Side-chain swaps in an antibody Fv directed at SR1

The surface that this antibody Fv covered on SR1, a protein from Bacillota, consisted mostly of loops and strands, with a small helical contribution, and mixed charged with nonpolar side chains.

The target sequence was: MSCGCSSHIKDGRDIVDHVKSKGKENLAPAVAHEINCECGETFTLETVIMNCPKCEMTYAVTPCSSSDINNIKVAGIKYA

The starting design was: VH: EVQLQQSGPVLVKPGASVKISCKASGYTFTDDSIHWVRQSNGKSLEWIGRISPKYGLTSYKHNFKDKASLTVDKSSSTAYMELHSLTSEDSAVYYCARTLIDYWGQGTTLTVSS VL: QAVVTQESALTTSPGETVTLTCRSSTGAVSYEKPANWVQEKPDHLFTGLIAGTDIRVPGVPARFSGSLIGDKAALTITGAQTEDEAIYFCALESAKPMVFGGGTKLTVL

Predicted complex (target, then binder):
Amino acid sequence: MSCGCSSHIKDGRDIVDHVKSKGKENLAPAVAHEINCECGETFTLETVIMNCPKCEMTYAVTPCSSSDINNIKVAGIKYA
Amino acid sequence: EVQLQQSGPVLVKPGASVKISCKASGYTFTDDSIHWVRQSNGKSLEWIGRISPKYGLTSYKHNFKDKASLTVDKSSSTAYMELHSLTSEDSAVYYCARTLIDYWGQGTTLTVSS
Amino acid sequence: QAVVTQESALTTSPGETVTLTCRSSTGAVSYEKPANWVQEKPDHLFTGLIAGTDIRVPGVPARFSGSLIGDKAALTITGAQTEDEAIYFCALESAKPMVFGGGTKLTVL
């Protein structure tokens, strides 16, 4: 199943664990979304798992759902 | 093993500036940010700020943005906090800690006395 | 500005289970806005215990665990030991500035 829409994925930590278990953490998302981090830093999500360059909040999305910004979840500071 | 080794105690007069160092070892220095925290009167902890060694990006608590300046030297794996315009109210023990505050320096006692 | 509230003091006995809590004035603690737990022992010895609300720092004894209880973070010591007498700080870490609680002094008698 190429879409990572598993029913057990519930939050950003689950996304990180799932994507890393498949070795896909360095894939580019379908759309390179601009992230406005709560810390005030703006950056481009260049990989499906990426930490904010300023505060290190981990942002995560599954590759197959990565075209929609609303599927990007936070996993906590330096989860990844 | 991860270690954060801080510079020794400092005694200065009001109005001075000081620079406290935090030398990291046992991990790749650029993989984690360094937080700075102070403890006044042996009681409460107050977050001062954070610096990312990888990107050089800083964040400060509002009341410290003019008091503290955070820098790093990647070549020596050392983080620095410079404190400006010191008053007796700045007397405290100052600590560095990694991103998740999992490993802490031993603390640097700053005494500001006239 | 967030205020982080902890019990000021708790007393327990060796072998007992004790739970310390951590509450934010500005919202619920969550896995997205996690809590970190730190122990202070005499001579300013600070040791990280729990990161990300429930992840034990390597080397920390298994009797220490972190969790969410409702909208609060919790640190549970299962089978307290006399050396666990210390001050325990909770820190709420998010994309915003980190905020520490006032600390809980745990006495083990």
């Amino acid at each position: 199943m190429s879409c990572g829409c598993s029913s057990h994925i519930k939050d950003g930590r689950d996304i990180v664990d799932h994507v890393k278990s498949k070795g896909k953490e360095n894939l580019a998302p379908a759309v390179a979304h601009e992230i406005n981090c709560e810390c005030g830093e703006t950056f481009t999500l260049e990989t499906v798992i990426m930490n904010c360059p300023k505060c290190e909040m981990t942002y995560a999305v599954t590759p197959c759902s990565s075209s929609d910004i609303n599927n990007i979840k936070v996993a906590g500071i330096k989860y990844a | 093993e991860v270690q954060l080794q801080q510079s020794g105690p400092v005694l200065v007069k009001p109005g001075a500036s000081v620079k406290i160092s935090c030398k990291a070892s046992g991990y790749t220095f650029t993989d984690d940010s360094i937080h700075w925290v102070r403890q006044s009167n042996g009681k409460s902890l107050e977050w001062i700020g954070r610096i990312s060694p990888k990107y050089g990006l800083t964040s400060y608590k509002h009341n410290f943005k003019d008091k503290a300046s955070l820098t790093v030297d990647k070549s020596s794996s050392t983080a620095y906090m410079e404190l400006h315009s010191l008053t007796s109210e700045d007397s405290a023990v100052y600590y560095c800690a990694r991103t998740l505050i999992d490993y802490w320096g031993q603390g640097t006692t700053l005494t500001v006395s006239s | 500005q967030a205020v982080v509230t902890q019990e000021s003091a708790l007393t327990t006995s060796p072998g007992e289970t004790v739970t310390l809590t951590c509450r934010s004035s500005t919202g619920a603690v969550s896995y997205e806005k996690p809590a970190n737990w730190v122990q202070e022992k005499p001579d300013h010895l600070f040791t990280g215990l729990i990161a990300g609300t429930d992840i034990r720092v390597p080397g920390v004894p298994a009797r220490f665990s972190g969790s969410l209880i409702g909208d609060k973070a919790a640190l549970t010591i299962t089978g307290a030991q006399t050396e666990d007498e210390a001050i325990y700080f909770c820190a709420l870490e998010s994309a915003k500035p980190m905020v520490f609680g006032g600390g809980t002094k745990l006495t083990v008698l």

All structures and effects on binding described here came from computation, not from experiment. Binder residues carry H: or L: for the heavy or light chain, target residues have no prefix, and numbering is sequential along each chain.

The first step put glutamate in place of L:Pro34, which had no stable contact, and arginine in place of L:Glu93, which rested against Ile77. Against the target, this variant was predicted to perform far better than the starting design, and it became the running best. L:Glu34 lay against Ile9, Gly76 and Ile77 and hydrogen-bonded to the Ile77 backbone, while L:Arg93 only grazed Ile77. That bond, unavailable to a proline side chain, may have helped, but neither swap was tested alone.

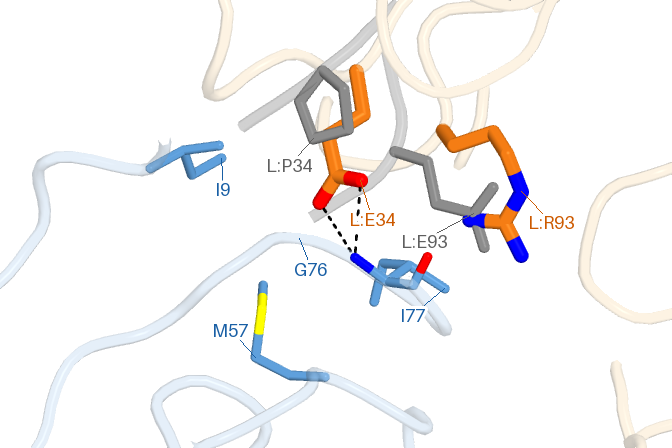
Glutamate in place of L:Pro34 and arginine in place of L:Glu93 near Ile9, Gly76 and Ile77, with old side chains gray, new ones orange and target residues blue. Here and below, any dashes link polar atoms that lie close in one sampled model; the text goes by what most predictions agree on, which may be fewer bonds.

Next came serine in place of H:Asp31, arginine in place of L:Tyr31 and threonine in place of L:Glu32. The old residues touched Lys78, Lys10 and Ile9, respectively. The computed strength of binding grew, and all three swaps were kept. H:Ser31 preserved a backbone hydrogen bond to Lys78, L:Arg31 formed a salt bridge with Asp11 despite lying near the positive Arg13, and L:Thr32 met Val74 and Ala75. Charge pairing and nonpolar contact plausibly both contributed.

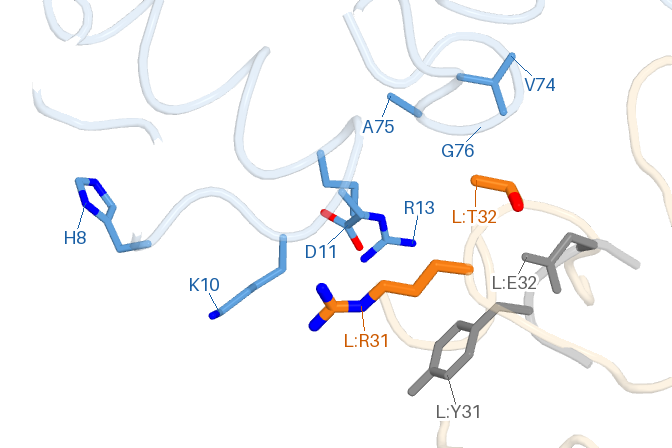
Arginine in place of L:Tyr31 and threonine in place of L:Glu32, near Asp11, Arg13, Val74 and Ala75.

The third step placed aspartate in place of L:Ile55, which leaned on Arg13 and Tyr79. With this swap, the modelled binder appeared to hold the target far less tightly, so isoleucine stayed. Aspartate made a salt bridge with Arg13 but lost Tyr79, suggesting that a charge pair could not substitute for nonpolar bulk here.

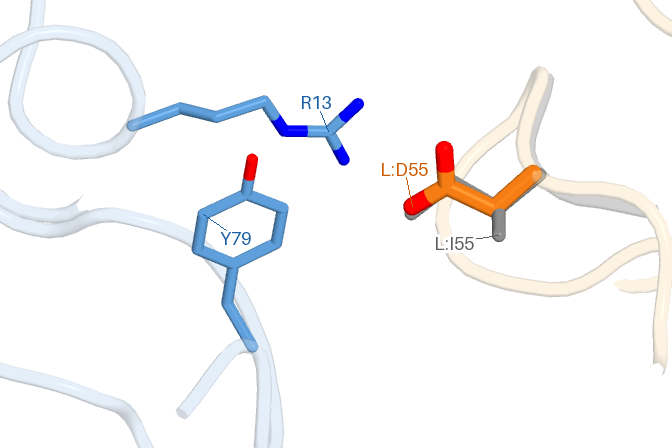
Aspartate in place of L:Ile55, near Arg13 and Tyr79.

Phenylalanine was then tried in place of H:Leu57, which covered Pro53 and Lys54. With the ring introduced, predicted affinity fell, and the swap was dropped. Phenylalanine kept both contacts and added Glu41, so the contacts did not explain the decline.

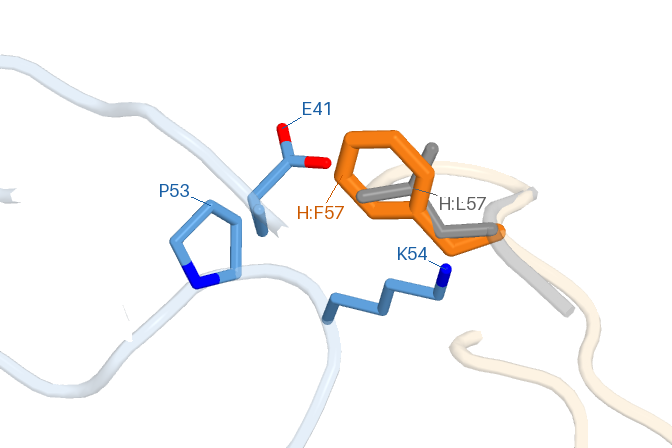
Phenylalanine in place of H:Leu57, near Glu41, Pro53 and Lys54.

The fifth step combined histidine in place of H:Asp32, tyrosine in place of H:Leu100 and aspartate in place of L:Ile55. H:Asp32 had been salt-bridged to Lys78, the leucine had touched Ile77, and the isoleucine Arg13 and Tyr79. The combination was expected to weaken binding greatly and was discarded. No reliable bound arrangement emerged, so contacts offered no explanation, although L:Asp55 alone had been similarly costly.

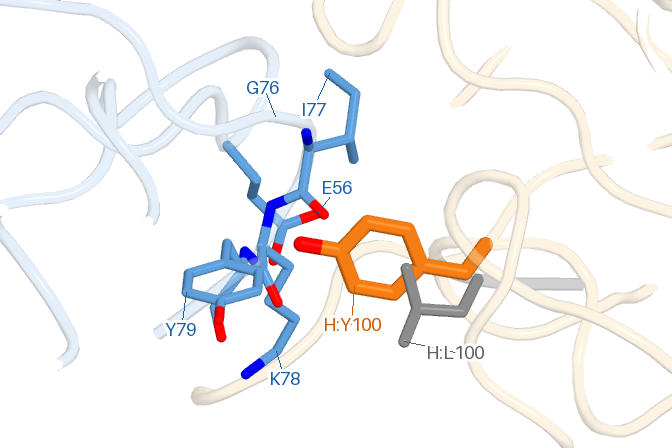
Tyrosine in place of H:Leu100, laid onto the earlier design's pose near Ile77, Lys78 and Tyr79.

Asparagine followed in place of H:Ser52, which only brushed Pro53. This variant was predicted to perform on par with the running best and was not adopted. Asparagine hydrogen-bonded to the Pro53 backbone while H:Arg50 lost its bond to the Lys54 backbone, perhaps an even trade.

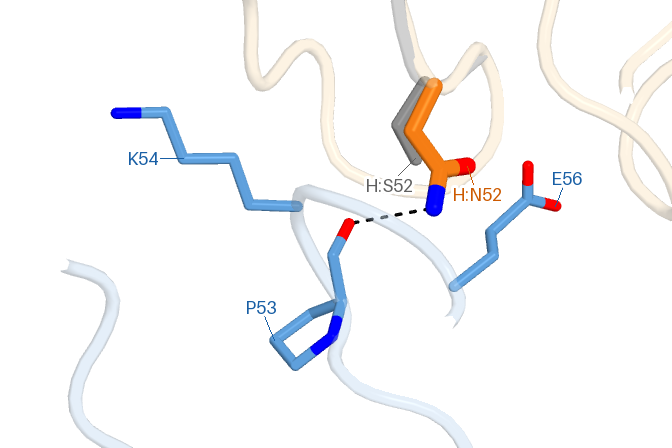
Asparagine in place of H:Ser52, near Pro53, Lys54 and Glu56.

The seventh step isolated tyrosine in place of H:Leu100, the neighbour of Ile77. The computed strength of binding persisted at about the same level, and leucine remained. Tyrosine lay along Lys78 and bonded to its backbone, which may simply have offset the lost Ile77 contact.

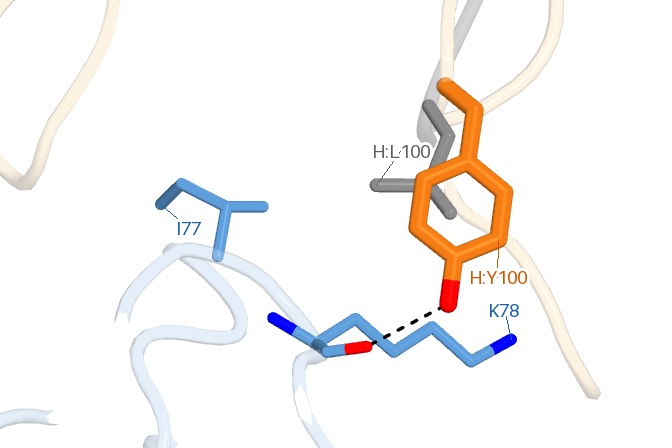
Tyrosine in place of H:Leu100, near Ile77 and Lys78.

The eighth step joined asparagine in place of H:Ser52, tyrosine in place of H:Leu100 and aspartate in place of L:Ile55, changing the residues beside Pro53, Ile77, and Arg13 and Tyr79. The modelled binder appeared to bind far less tightly, and the running best stood. Asparagine and tyrosine repeated their bonds to the target backbone, but aspartate found no lasting partner. Since the first two had been neutral alone, L:Asp55 was the likely cause.

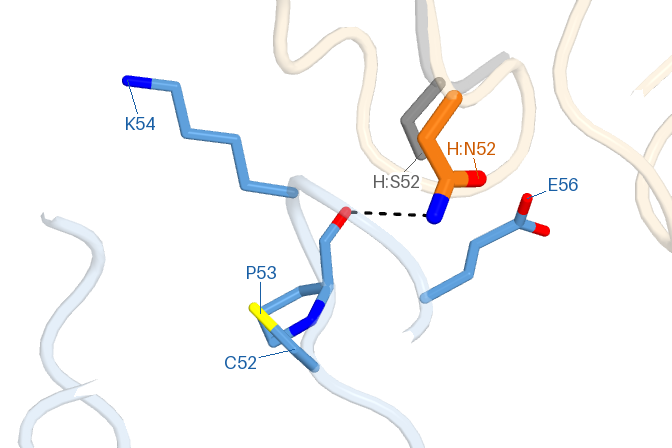
Asparagine in place of H:Ser52, near Cys52, Pro53, Lys54 and Glu56.

Tyrosine in place of H:Leu100, which touched Ile77, was then paired with aspartate in place of L:Ile55, which touched Arg13 and Tyr79. With both introduced, predicted affinity fell steeply, and neither was kept. The complex could not be modelled with confidence, but the single swaps again implicated the aspartate.

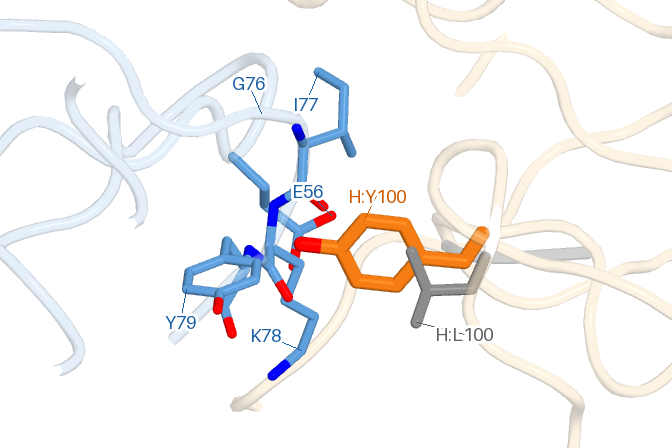
Tyrosine in place of H:Leu100, superimposed on the earlier design's pose near Glu56, Ile77 and Lys78.

The tenth step put leucine in place of H:Arg50, which lay against Lys54 and hydrogen-bonded to its backbone. The swap was expected to improve binding and entered the running best. Leucine contacted Lys54 and Cys55, H:Ser33 now bonded to the Lys54 backbone, and H:Leu57 reached Glu41. A neutral, nonpolar side chain probably suited the cysteine and the lysine's hydrocarbon stem better than another positive charge did.

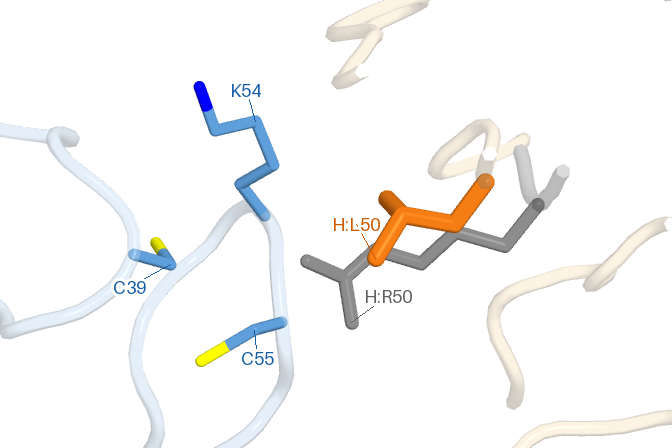
Leucine in place of H:Arg50, near Cys39, Lys54 and Cys55.

Valine was next tried in place of H:Leu57, which now spanned Glu41, Pro53 and Lys54. The variant was predicted to perform worse than the running best and was set aside. The shorter valine reached only Lys54. Taken with the phenylalanine result, this suggested a preference for leucine's particular size and shape.

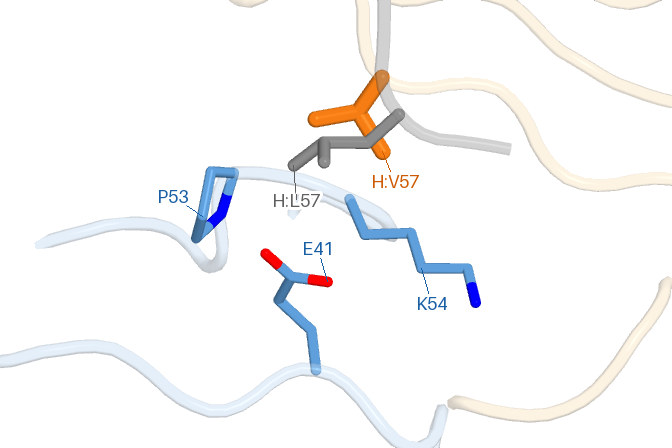
Valine in place of H:Leu57, near Glu41, Pro53 and Lys54.

The twelfth step introduced aspartate in place of H:Ser33, which hydrogen-bonded to the Lys54 backbone and, through its own backbone, to Glu56. The computed strength of binding shrank sharply, so serine was retained. Without a dependable structure, repulsion from Glu56 remained only a plausible explanation.

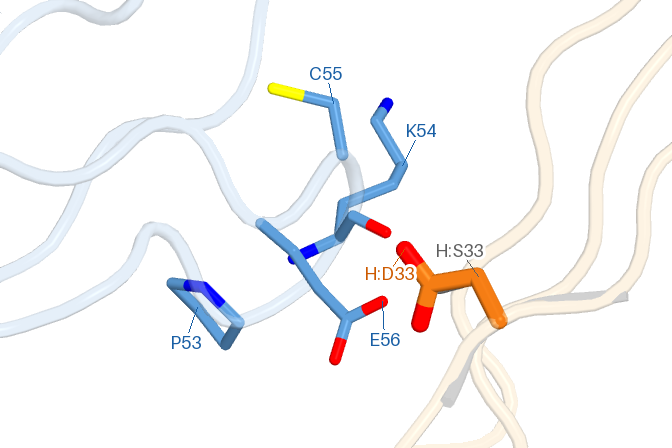
Aspartate in place of H:Ser33, laid onto the earlier design's pose near Lys54, Cys55 and Glu56.

Aspartate in place of H:Ser59, which touched Lys54, then accompanied tyrosine in place of L:Asp54, which was salt-bridged to Arg13. With these swaps, the modelled binder appeared to bind far less tightly, and both were rejected. H:Asp59 still touched Lys54, but L:Tyr54 scarcely reached Arg13, and L:Arg31 lost links it had by then formed to Arg13 and Asp14. Disruption around Arg13 was a likely cause, although the swaps were not separated.

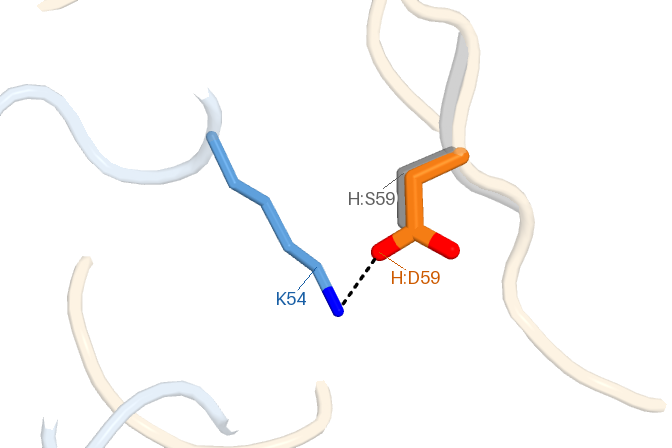
Aspartate in place of H:Ser59 near Lys54, with the old binder laid onto the new pose.

The fourteenth step put lysine in place of H:Ser52, by then hydrogen-bonded to the Pro53 backbone, and serine in place of L:Gly52, whose backbone bonded to Arg13. The pair was expected to weaken binding severely and was not carried forward. Either larger residue might have crowded the interface, but no trustworthy structure was available to show this.

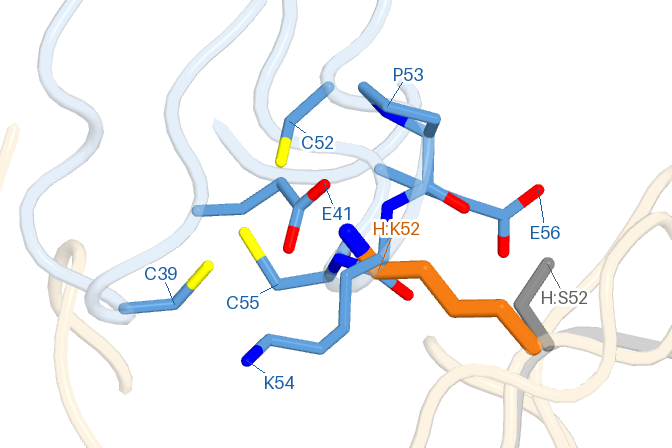
Lysine in place of H:Ser52, laid onto the earlier design's pose near Pro53, Lys54 and Glu56.

Serine was then tried in place of L:Ile55, still resting against Arg13 and Tyr79. With serine introduced, predicted affinity fell, and isoleucine was kept. Serine hardly touched Arg13 and missed Tyr79. As with aspartate, the loss of nonpolar bulk was the probable reason.

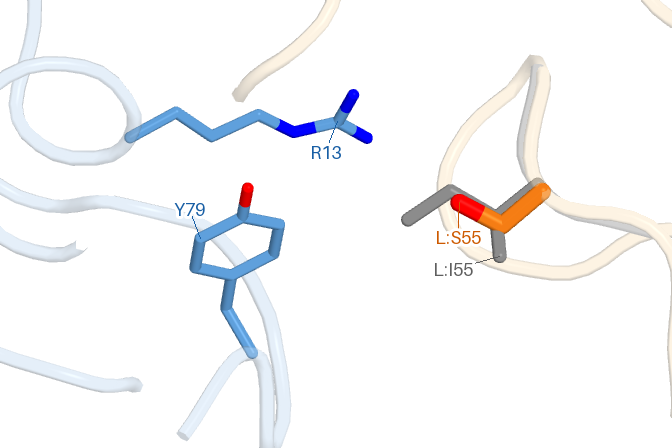
Serine in place of L:Ile55, near Arg13 and Tyr79.

The best design overall came from the tenth step and was predicted to bind far better than the start, with a confidently modelled interface. It carried H:Ser31, H:Leu50, L:Arg31, L:Thr32, L:Glu34 and L:Arg93.

Its sequence was: VH: EVQLQQSGPVLVKPGASVKISCKASGYTFTSDSIHWVRQSNGKSLEWIGLISPKYGLTSYKHNFKDKASLTVDKSSSTAYMELHSLTSEDSAVYYCARTLIDYWGQGTTLTVSS VL: QAVVTQESALTTSPGETVTLTCRSSTGAVSRTKEANWVQEKPDHLFTGLIAGTDIRVPGVPARFSGSLIGDKAALTITGAQTEDEAIYFCALRSAKPMVFGGGTKLTVL

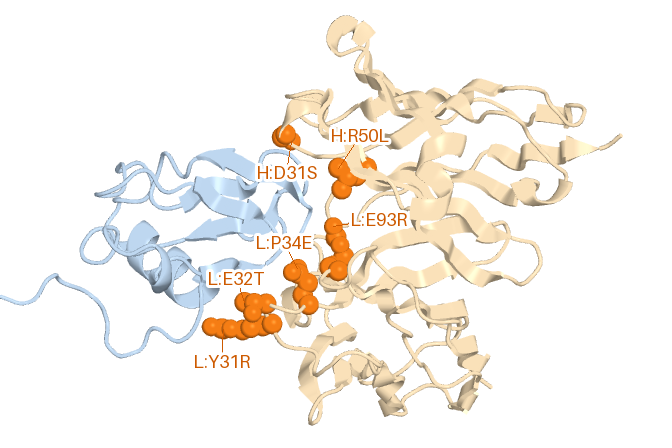
The final complex, with the target pale blue, the binder pale orange and side chains that differ from the start shown as orange spheres.

Taken together, the predictions favored medium-sized aliphatic side chains at three positions: H:Leu50 against Lys54 and Cys55, H:Leu57 across Glu41, Pro53 and Lys54, and L:Ile55 against Arg13 and Tyr79. Around these, they favored well-matched polar partners, with H:Ser33 at Lys54 and Glu56, H:Asp32 at Lys78, L:Asp54 at Arg13, L:Arg31 at Asp11 and Asp14, and L:Glu34 at the Ile77 backbone, although among these only H:Ser33 was probed alone. Asparagine at H:52 and tyrosine at H:100 were tolerated, but their added hydrogen bonds brought no net gain. The predictions disfavored small polar or acidic residues at L:55, aspartate at H:33, and phenylalanine or valine at H:57. Paired swaps argued more tentatively against removing the charge of L:Asp54 or against lysine at H:52 together with serine at L:52.